# Editing an antibody against a fungal NTF2 domain protein

The target is an NTF2 domain-containing protein from the fungal family Mortierellaceae, and the sequence shown may be just one domain of it. The binder is an antibody Fv.

Target sequence: MLHAQIAAGFSQTYFDIVKNDSNPKDFTNFYRADSLLNVNAKPVAGVDNICKELAGVYSSMRLLNTVTLSQPSEKDILVVVAGRSEKISGDETLSVSHTFLLKSIDGTKDFYVLNHVMAYKDL

Starting design: VH: EVKLLESGPGLVQPSQTLSLTCTVSGFSSFSTEVSWVRQPPGKGLEWIAAIILSVVKEYNSALKSRLSINRDTSKSQVFLKMNSLQTEDTAIYFCTRSGEGSVFGYWGPGTMVTVSS VL: DIQMTQSPPSLSASLGDKVTITCQASQDISKYLAWYQQKPGKAPRQLIRYASKLQLGTPSRFSGSGSGRDFSFSISNVASEDIASYYCLQYDDPYTFGAGTKLEIK

The two are predicted to dock like this:
């Protein structure tokens, strides 16, 4: 299953960065000008804005583990990641959900995150 | 700037294993794909193998049983191994990279591999 | 596997002619087709992706069209620098080059 292998590789690459780094520059290569992030109903557009928002969110918690699921849609891949994290400012454990739409560029195996929805319980 | 450079043994004997290295610079996205394409003298292009990330690998079905593609953990090199070489494996071997809306848009100069006793 | 039938295998043209090369896929590949030019002793150069999208630096006298199984590539106003071999590539699943077309100038 090529889409499942790509989703697993993407998730490993992406969340290794989350675990080891919170620098906004490390997320730049995942997003493009037409990408849209939504964090708990807060929309964020623009690569720099998205990367700054993600770095801020990821630095406020420590990722513990993830589970990755995927579905193909034509050449695109819908990736759902269920994660568990701990708040840095407290000992509270959180469930953090991610939905990524990996958009194929003209049907190639070159992808970027067109849509990213992140949800976790009230902070 | 994107640059690709192949290196290989030049001359090898039948039944031996071919080892090729592609040194790649200039990533555009997390999913940038590197492929190997060969061309026997006077003949057409044949796609051989591709790698995306470190773990997603695809092979030409006719050659799959003899091929292995891998990527260095440093992410600057891609390796191709081909077992059980025969004279018909004589070709120029290119590495090529997709990305920035291209399909095999960036190519190395190729390296000639001759399989001969 | 997806097979690509490219025609003709060779083609002779006069300067200023319009030439057309075709590729037919063994199954529907949507628009996932690219065209390449290869001059003797050189690596291939991508001219067109997605059946009809010109790559940056491709002269506008080159064009591509088609979808599904039937694809065409044309050169308007053929020039001496167009002497090369031309290849189609399907990239729907996984990759197959056409056999190539050698263009010569009379």
């Amino acid at each position: 299953m090529l889409h499942a292998q790509i989703a697993a590789g993407f998730s490993q690459t992406y969340f290794d960065i989350v675990k080891n780094d919170s620098n906004p520059k490390d997320f730049t290569n995942f997003y493009r000008a037409d990408s849209l992030l939504n964090v708990n109903a807060k929309p964020v557009a623009g690569v720099d804005n998205i990367c700054k928002e993600l770095a801020g969110v990821y630095s406020s918690m420590r990722l513990l583990n993830t589970v990755t699921l995927s579905q193909p849609s034509e050449k695109d891949i819908l990736v759902v990641v269920a994660g568990r994290s701990e708040k840095i400012s407290g000992d509270e454990t959180l469930s953090v959900s991610h939905t990524f739409l990996l958009k194929s560029i003209d049907g190639t195996k070159d992808f970027y995150v067109l849509n990213h929805v992140m949800a976790y319980k009230d902070l | 700037e994107v640059k690709l450079l192949e290196s290989g043994p030049g001359l090898v004997q039948p039944s031996q294993t071919l080892s090729l290295t592609c040194t790649v610079s200039g990533f555009s996205s997390f999913s940038t794909e590197v492929s190997w394409v060969r061309q026997p003298p006077g003949k057409g292009l044949e796609w051989i193998a591709a790698i995306i990330l470190s773990v997603v690998k695809e092979y030409n079905s006719a050659l799959k049983s003899r091929l292995s593609i891998n990527r260095d953990t440093s992410k600057s090199q891609v390796f191709l191994k081909m077992n059980s070489l025969q004279t018909e494996d004589t070709a120029i071997y290119f590495c090529t990279r997709s990305g920035e809306g291209s399909v095999f848009g960036y190519w190395g100069p190729g390296t000639m591999v001759t399989v001969s006793s | 596997d997806i097979q690509m039938t490219q025609s003709p295998p060779s083609l002779s043209a006069s300067l200023g002619d319009k030439v057309t090369i075709t590729c037919q896929a063994s199954q529907d590949i949507s628009k996932y087709l690219a065209w390449y030019q290869q001059k003797p002793g050189k690596a291939p150069r991508q001219l067109i992706r997605y059946a009809s999208k010109l790559q940056l630096g491709t002269p506008s006298r080159f064009s591509g069209s088609g979808s599904g199984r039937d694809f065409s590539f044309s050169i308007s106003n053929v020039a001496s620098e167009d002497i090369a071999s031309y290849y189609c590539l399907q990239y729907d699943d996984p990759y197959t080059f056409g056999a190539g077309t050698k263009l010569e100038i009379k």

Numbering is sequential along each chain. The site includes a helical face running from target L2 to T13, an aromatic patch of target F10, F30 and F111, and charged loops carrying target K75 and D106 to D110.

All structures and outcomes here are computed, not measured. Each round is compared with the parent sequence, the best design so far, and its edits are discarded unless they yield a new parent.

## Round 1

The edits are heavy-chain G101->P and S102->D, in CDR-H3. The glycine grazes target I105, D106 and D110, and the serine grazes target T108. Predicted binding is far down on the parent sequence.

The new residues make only slight contact, and heavy-chain S29 loses its hydrogen bond to target D110. Proline may restrict the loop, or aspartate may be unwelcome near the target's acids.

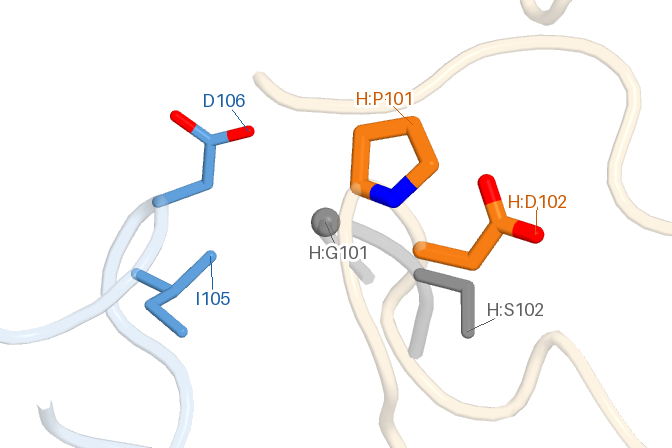
Heavy-chain G101->P and S102->D near target I105 and D106, with old side chains gray, new ones orange and target residues blue. Here and below, any dashes link polar atoms that lie close in one sampled model; a bond that most other predictions lack is treated as absent in the text.

## Round 2

Heavy-chain S29->Q replaces a CDR-H1 hydrogen-bond partner of target D110. Light-chain Y91->L replaces a CDR-L3 tyrosine that hydrogen-bonds to the target D106 backbone and rests on G107 and T108. Predicted affinity is greatly decreased.

The complex cannot be modelled reliably. Leucine lacks tyrosine's ring and hydroxyl, but either edit could be responsible.

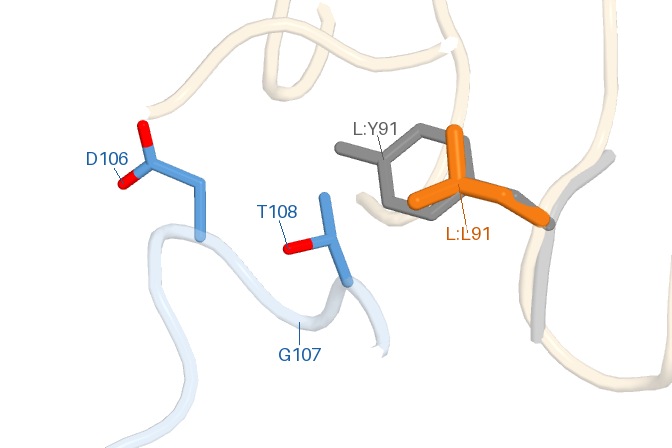
Light-chain Y91->L with target D106, G107 and T108.

## Round 3

In CDR-H2, heavy-chain V55->Y replaces a valine that brushes target Q5 and G9. Heavy-chain E58->L replaces a glutamate that lies against target L2 and forms a salt bridge with K109. The pair is predicted to be highly detrimental to binding.

The tyrosine lies against target G9 and hydrogen-bonds to Q12, while the leucine touches target K109 without pairing with its charge. The new contacts may not repay that loss, or the ring may fit poorly.

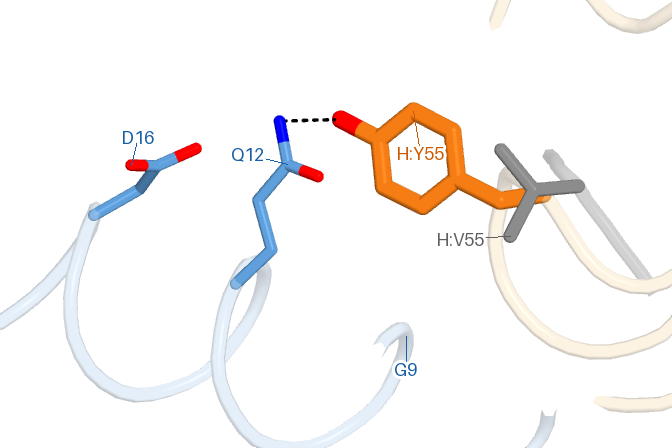
Heavy-chain V55->Y with target G9, Q12 and D16.

## Round 4

Heavy-chain S31->D changes a CDR-H1 serine that hydrogen-bonds to target D110 and the F111 backbone. If this edit were made, binding would be severely compromised, according to the prediction.

No dependable pose emerges. A likely cause is repulsion between the new carboxylate and target D110.

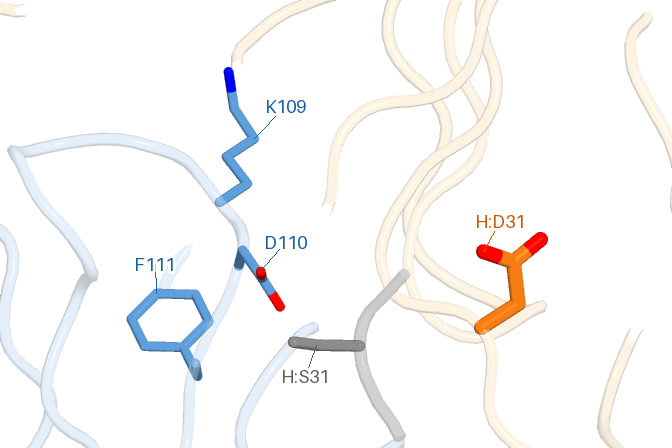
Heavy-chain S31->D, laid onto the parent's pose, with target K109, D110 and F111.

## Round 5

Heavy-chain V56->I enlarges a residue resting on target Q5 and I6, and light-chain K53->S replaces a CDR-L2 lysine paired with target D106. For this variant, computed affinity declines.

The isoleucine also reaches target L2, but heavy-chain E58 loses that contact, and the serine has no lasting partner. The missing salt bridge is a plausible cause.

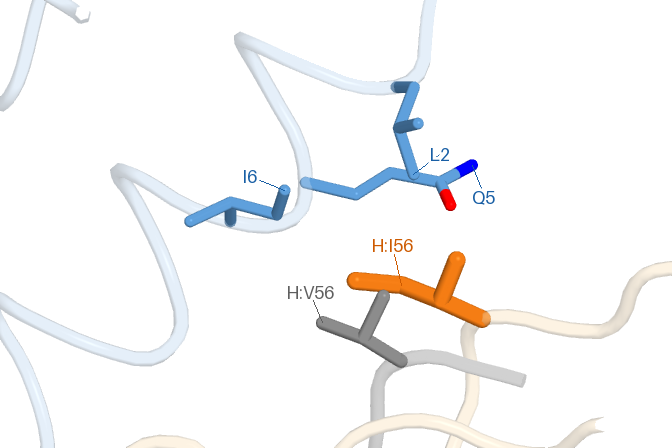
Heavy-chain V56->I with target L2, Q5 and I6.

## Round 6

Heavy-chain L53->M changes a CDR-H2 leucine lying on target G9, and light-chain Y91->T replaces the tyrosine on the target D106 to T108 loop. Modelled binding is down.

Methionine keeps the glycine contact, whereas threonine merely grazes target K75. This suggests that the shorter side chain cannot reach the loop.

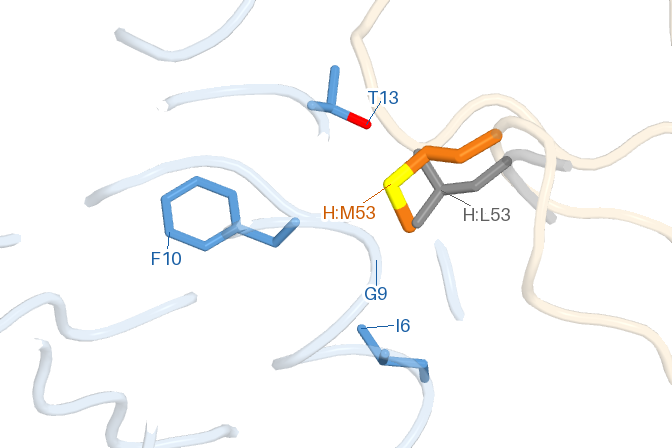
Heavy-chain L53->M with target I6, G9, F10 and T13.

## Round 7

Heavy-chain S31->M replaces the serine bonded to target D110 and F111, and heavy-chain E58->Q neutralizes the partner of target K109. Predicted affinity roughly matches that of the parent sequence, which stays.

Methionine settles against target F10, F30 and F111, and glutamine touches target K109 without a salt bridge. Hydrophobic packing may offset the lost polar bonds.

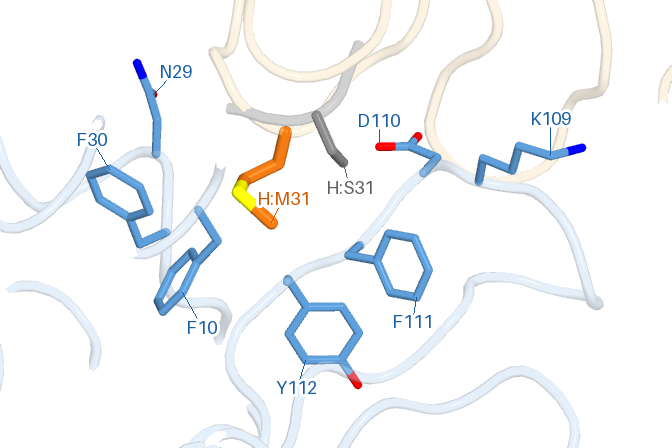
Heavy-chain S31->M with target F10, F30, D110 and F111.

## Round 8

Heavy-chain G99->K replaces a CDR-H3 glycine that brushes target D110, and light-chain Y91->D replaces the tyrosine bonded to the target D106 backbone. Together they are predicted to be detrimental.

The lysine finds no stable partner, the aspartate only skims target K75, and heavy-chain S29 and S31 release target D110. Losing the tyrosine's loop contacts probably contributes.

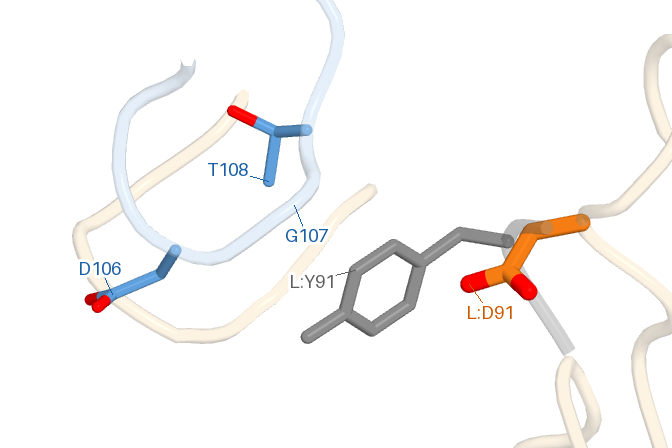
Light-chain Y91->D with target D106, G107 and T108.

## Round 9

Heavy-chain E58->D shortens the acid touching target L2 and K109, and heavy-chain G99->R replaces the glycine near target D110. If both edits were made, binding would be expected to suffer.

Aspartate keeps the charge but appears too short to reach target K109. Arginine only grazes target D110, so opposite charges alone do not ensure a salt bridge.

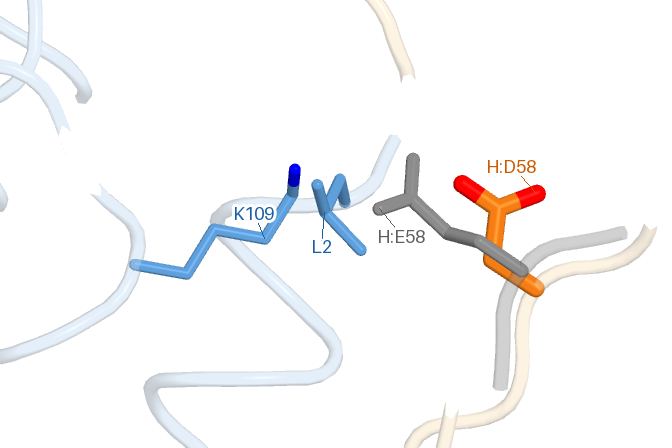
Heavy-chain E58->D with target L2 and K109.

## Round 10

Light-chain Y91->R is the sole edit, replacing the ring that covers target G107 and T108 and bonds to the D106 backbone. Computed affinity declines steeply.

No reliable pose is found, and this time the position is isolated. Together with the leucine, threonine and aspartate variants, this suggests that the loop favors a flat ring with a hydrogen-bond donor.

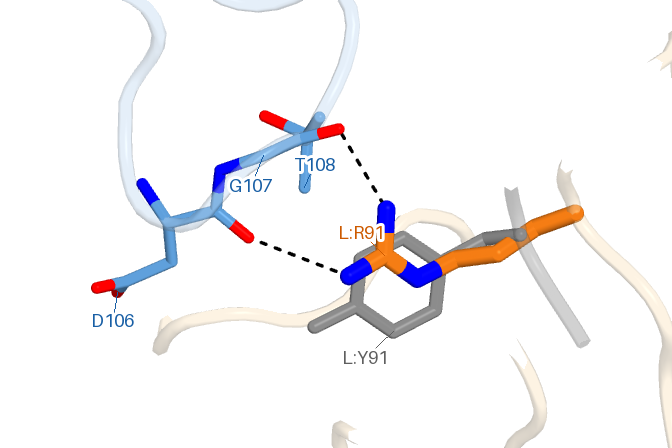
Light-chain Y91->R with target D106, G107 and T108.

## Round 11

Heavy-chain E33->D shortens a CDR-H1 acid that skims target K109, and heavy-chain L53->P replaces the leucine on target G9. Predicted binding is far down.

Aspartate loses contact and proline only brushes target T13. Heavy-chain V56 and E58 also leave target I6 and L2, respectively, so proline may be distorting CDR-H2.

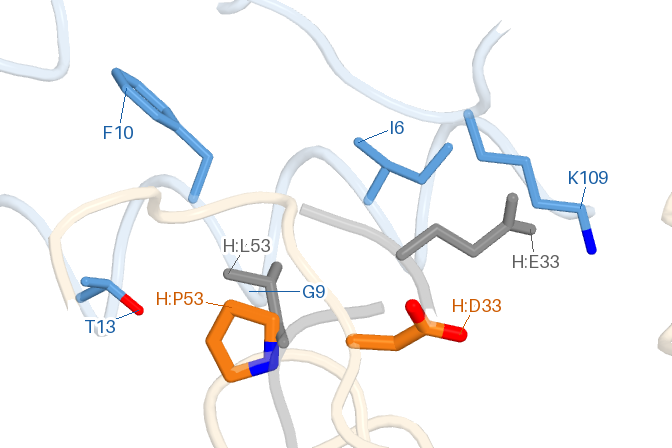
Heavy-chain L53->P and E33->D with target I6, G9, F10, T13 and K109.

## Round 12

Light-chain Y95->W enlarges a CDR-L3 residue in slight contact with target K109. Modelled affinity is greatly decreased.

Tryptophan presses against the lysine, while heavy-chain E58 loses its salt bridge there and heavy-chain S31 its hydrogen bond to target D110. The larger ring seems to disturb its neighbors' interactions.

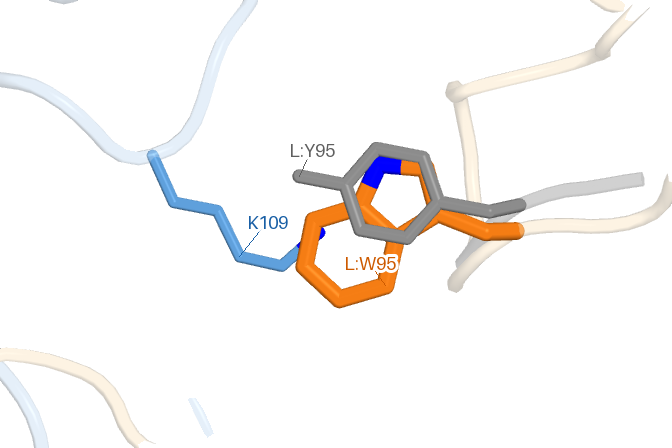
Light-chain Y95->W with target K109.

## Round 13

Heavy-chain F30->L replaces a CDR-H1 ring lying against target F10, F30 and F111. Heavy-chain V55->T adds polarity beside target Q5 and G9. The pair is predicted to be beneficial, and the variant becomes the parent sequence.

Leucine retains only target F30, threonine grazes target Q5, and heavy-chain S29 and S31 lose hydrogen bonds. Light-chain K53 gains packing against target D106, but the contacts do not really explain the gain.

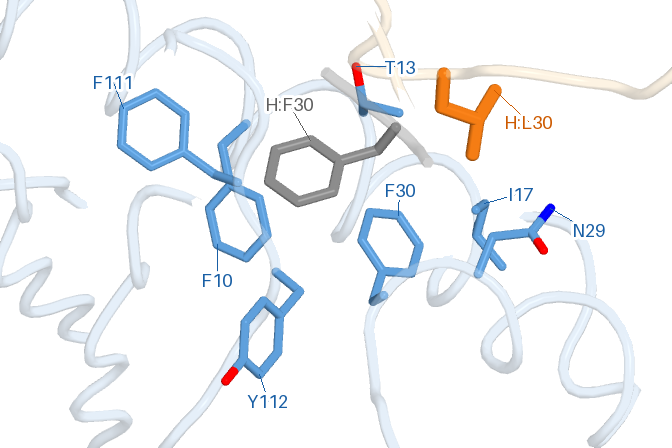
Heavy-chain F30->L with target F10, F30, F111 and Y112.

## Round 14

Heavy-chain T32->Q changes a CDR-H1 residue with no consistent target contact. If this edit were made, binding would be expected to improve, so it is carried forward.

Glutamine makes no steady contact either. Heavy-chain L30 gains target F111, while the heavy-chain G101 backbone loses a hydrogen bond to target D110. The effect is probably indirect, perhaps through the shape of CDR-H1.

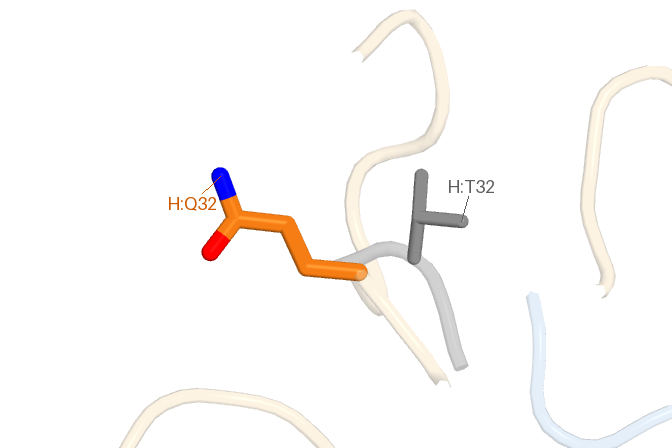
Heavy-chain T32->Q, with no target residue close enough to be drawn.

## Round 15

Heavy-chain V103->A trims a CDR-H3 residue resting on target T108. Predicted affinity holds about steady, and the parent sequence keeps its valine.

Alanine only brushes the threonine, suggesting that this packing contributes little.

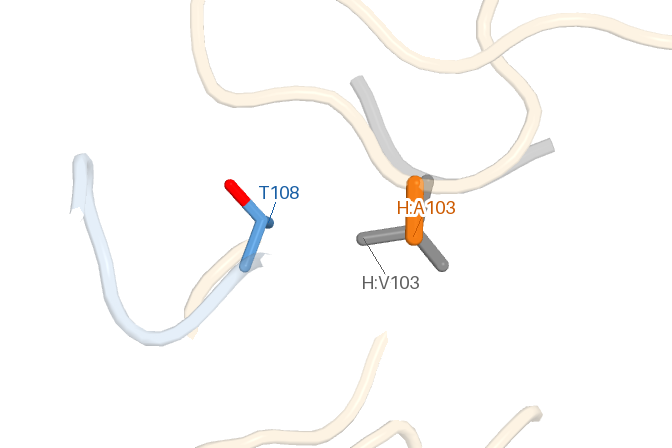
Heavy-chain V103->A with target T108.

## Round 16

Heavy-chain L30->F reverts a leucine that now touches target F30 and F111 and bonds through its backbone to D110. Heavy-chain E100->D shortens a CDR-H3 acid that skims target D110. Predicted binding is up, and both edits enter the parent sequence.

The ring nestles among target F10, F30, L102, F111 and Y112, and its backbone hydrogen-bonds to that of target N29. Heavy-chain S29 and S31 regain hydrogen bonds, and heavy-chain L53 reaches target F10. Fuller hydrophobic packing is a plausible reason, although the aspartate, still only grazing target D110, may help. Given round 13, phenylalanine's value may depend on its surroundings.

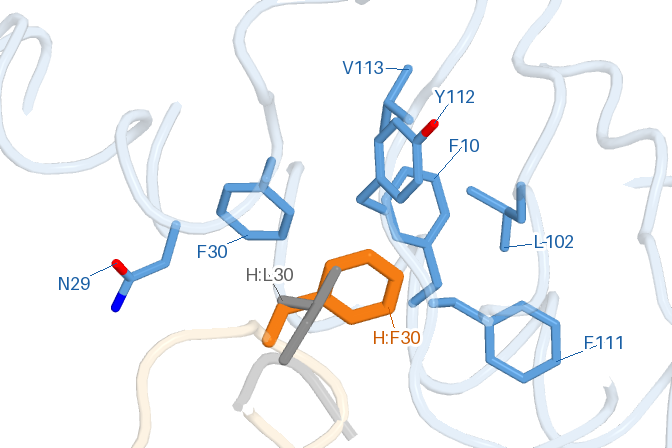
Heavy-chain L30->F with target F10, N29, F30, L102, F111 and Y112.

## Round 17

Heavy-chain F30->Y adds a hydroxyl to the ring in the target's aromatic patch. Heavy-chain L53->D replaces the leucine now covering target I6, G9 and F10. Computed affinity is greatly decreased, and the parent sequence stands.

The model yields no trustworthy pose. Both edits put polar groups against nonpolar surface, which probably costs hydration without supplying a partner.

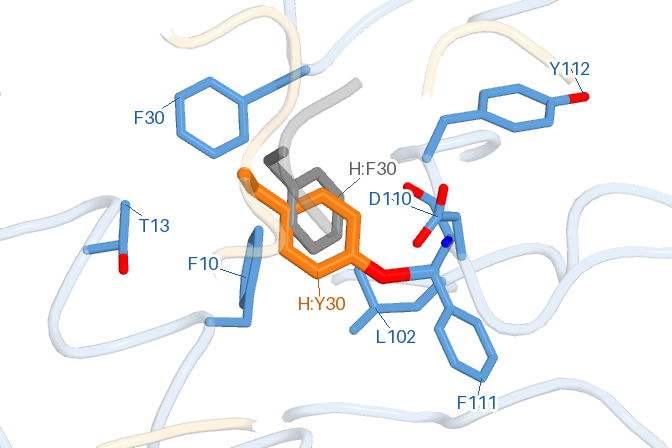
Heavy-chain F30->Y with target F10, F30, L102, F111 and Y112.

## The final design and what the target wants

The best design comes from round 16 and differs from the start by heavy-chain T32->Q, V55->T and E100->D. It has a confidently modelled interface and is predicted to bind far better than the starting design.

Final design: VH: EVKLLESGPGLVQPSQTLSLTCTVSGFSSFSQEVSWVRQPPGKGLEWIAAIILSTVKEYNSALKSRLSINRDTSKSQVFLKMNSLQTEDTAIYFCTRSGDGSVFGYWGPGTMVTVSS VL: DIQMTQSPPSLSASLGDKVTITCQASQDISKYLAWYQQKPGKAPRQLIRYASKLQLGTPSRFSGSGSGRDFSFSISNVASEDIASYYCLQYDDPYTFGAGTKLEIK

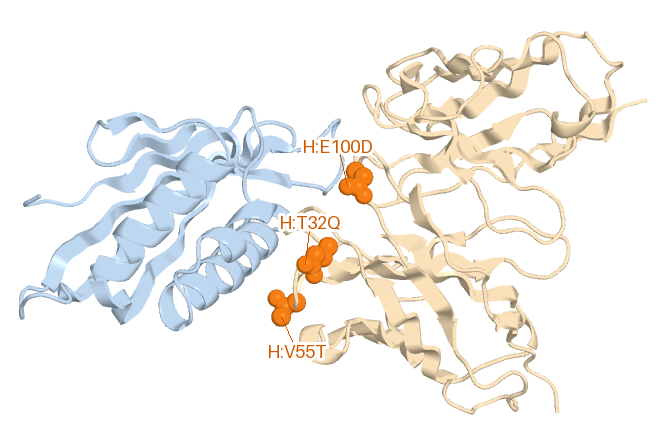
The final complex, with the target pale blue, the binder pale orange and side chains that differ from the start as orange spheres.

The predictions favor nonpolar side chains against the target's aromatic patch and first helix, supplied here by heavy-chain F30, L53 and V56. Heavy-chain position 31 appears to suit an uncharged residue. Glutamine at heavy-chain position 32 is favored despite lacking direct contact, while heavy-chain position 103 tolerates trimming.

On the target's loops, the predictions favor tyrosine at light-chain position 91 and charges that reach their partners. Light-chain R49 and K53 pair with target D106, light-chain D92 with target K75, and heavy-chain E58 with target K109, although these pairs were not tested singly.

The clearest edits to avoid are aspartate at heavy-chain position 31, arginine at light-chain position 91 and tryptophan at light-chain position 95. On the weaker evidence of paired edits, the predictions also disfavor prolines in the contacting loops, long basic residues at heavy-chain position 99, and polar groups on the hydrophobic surface.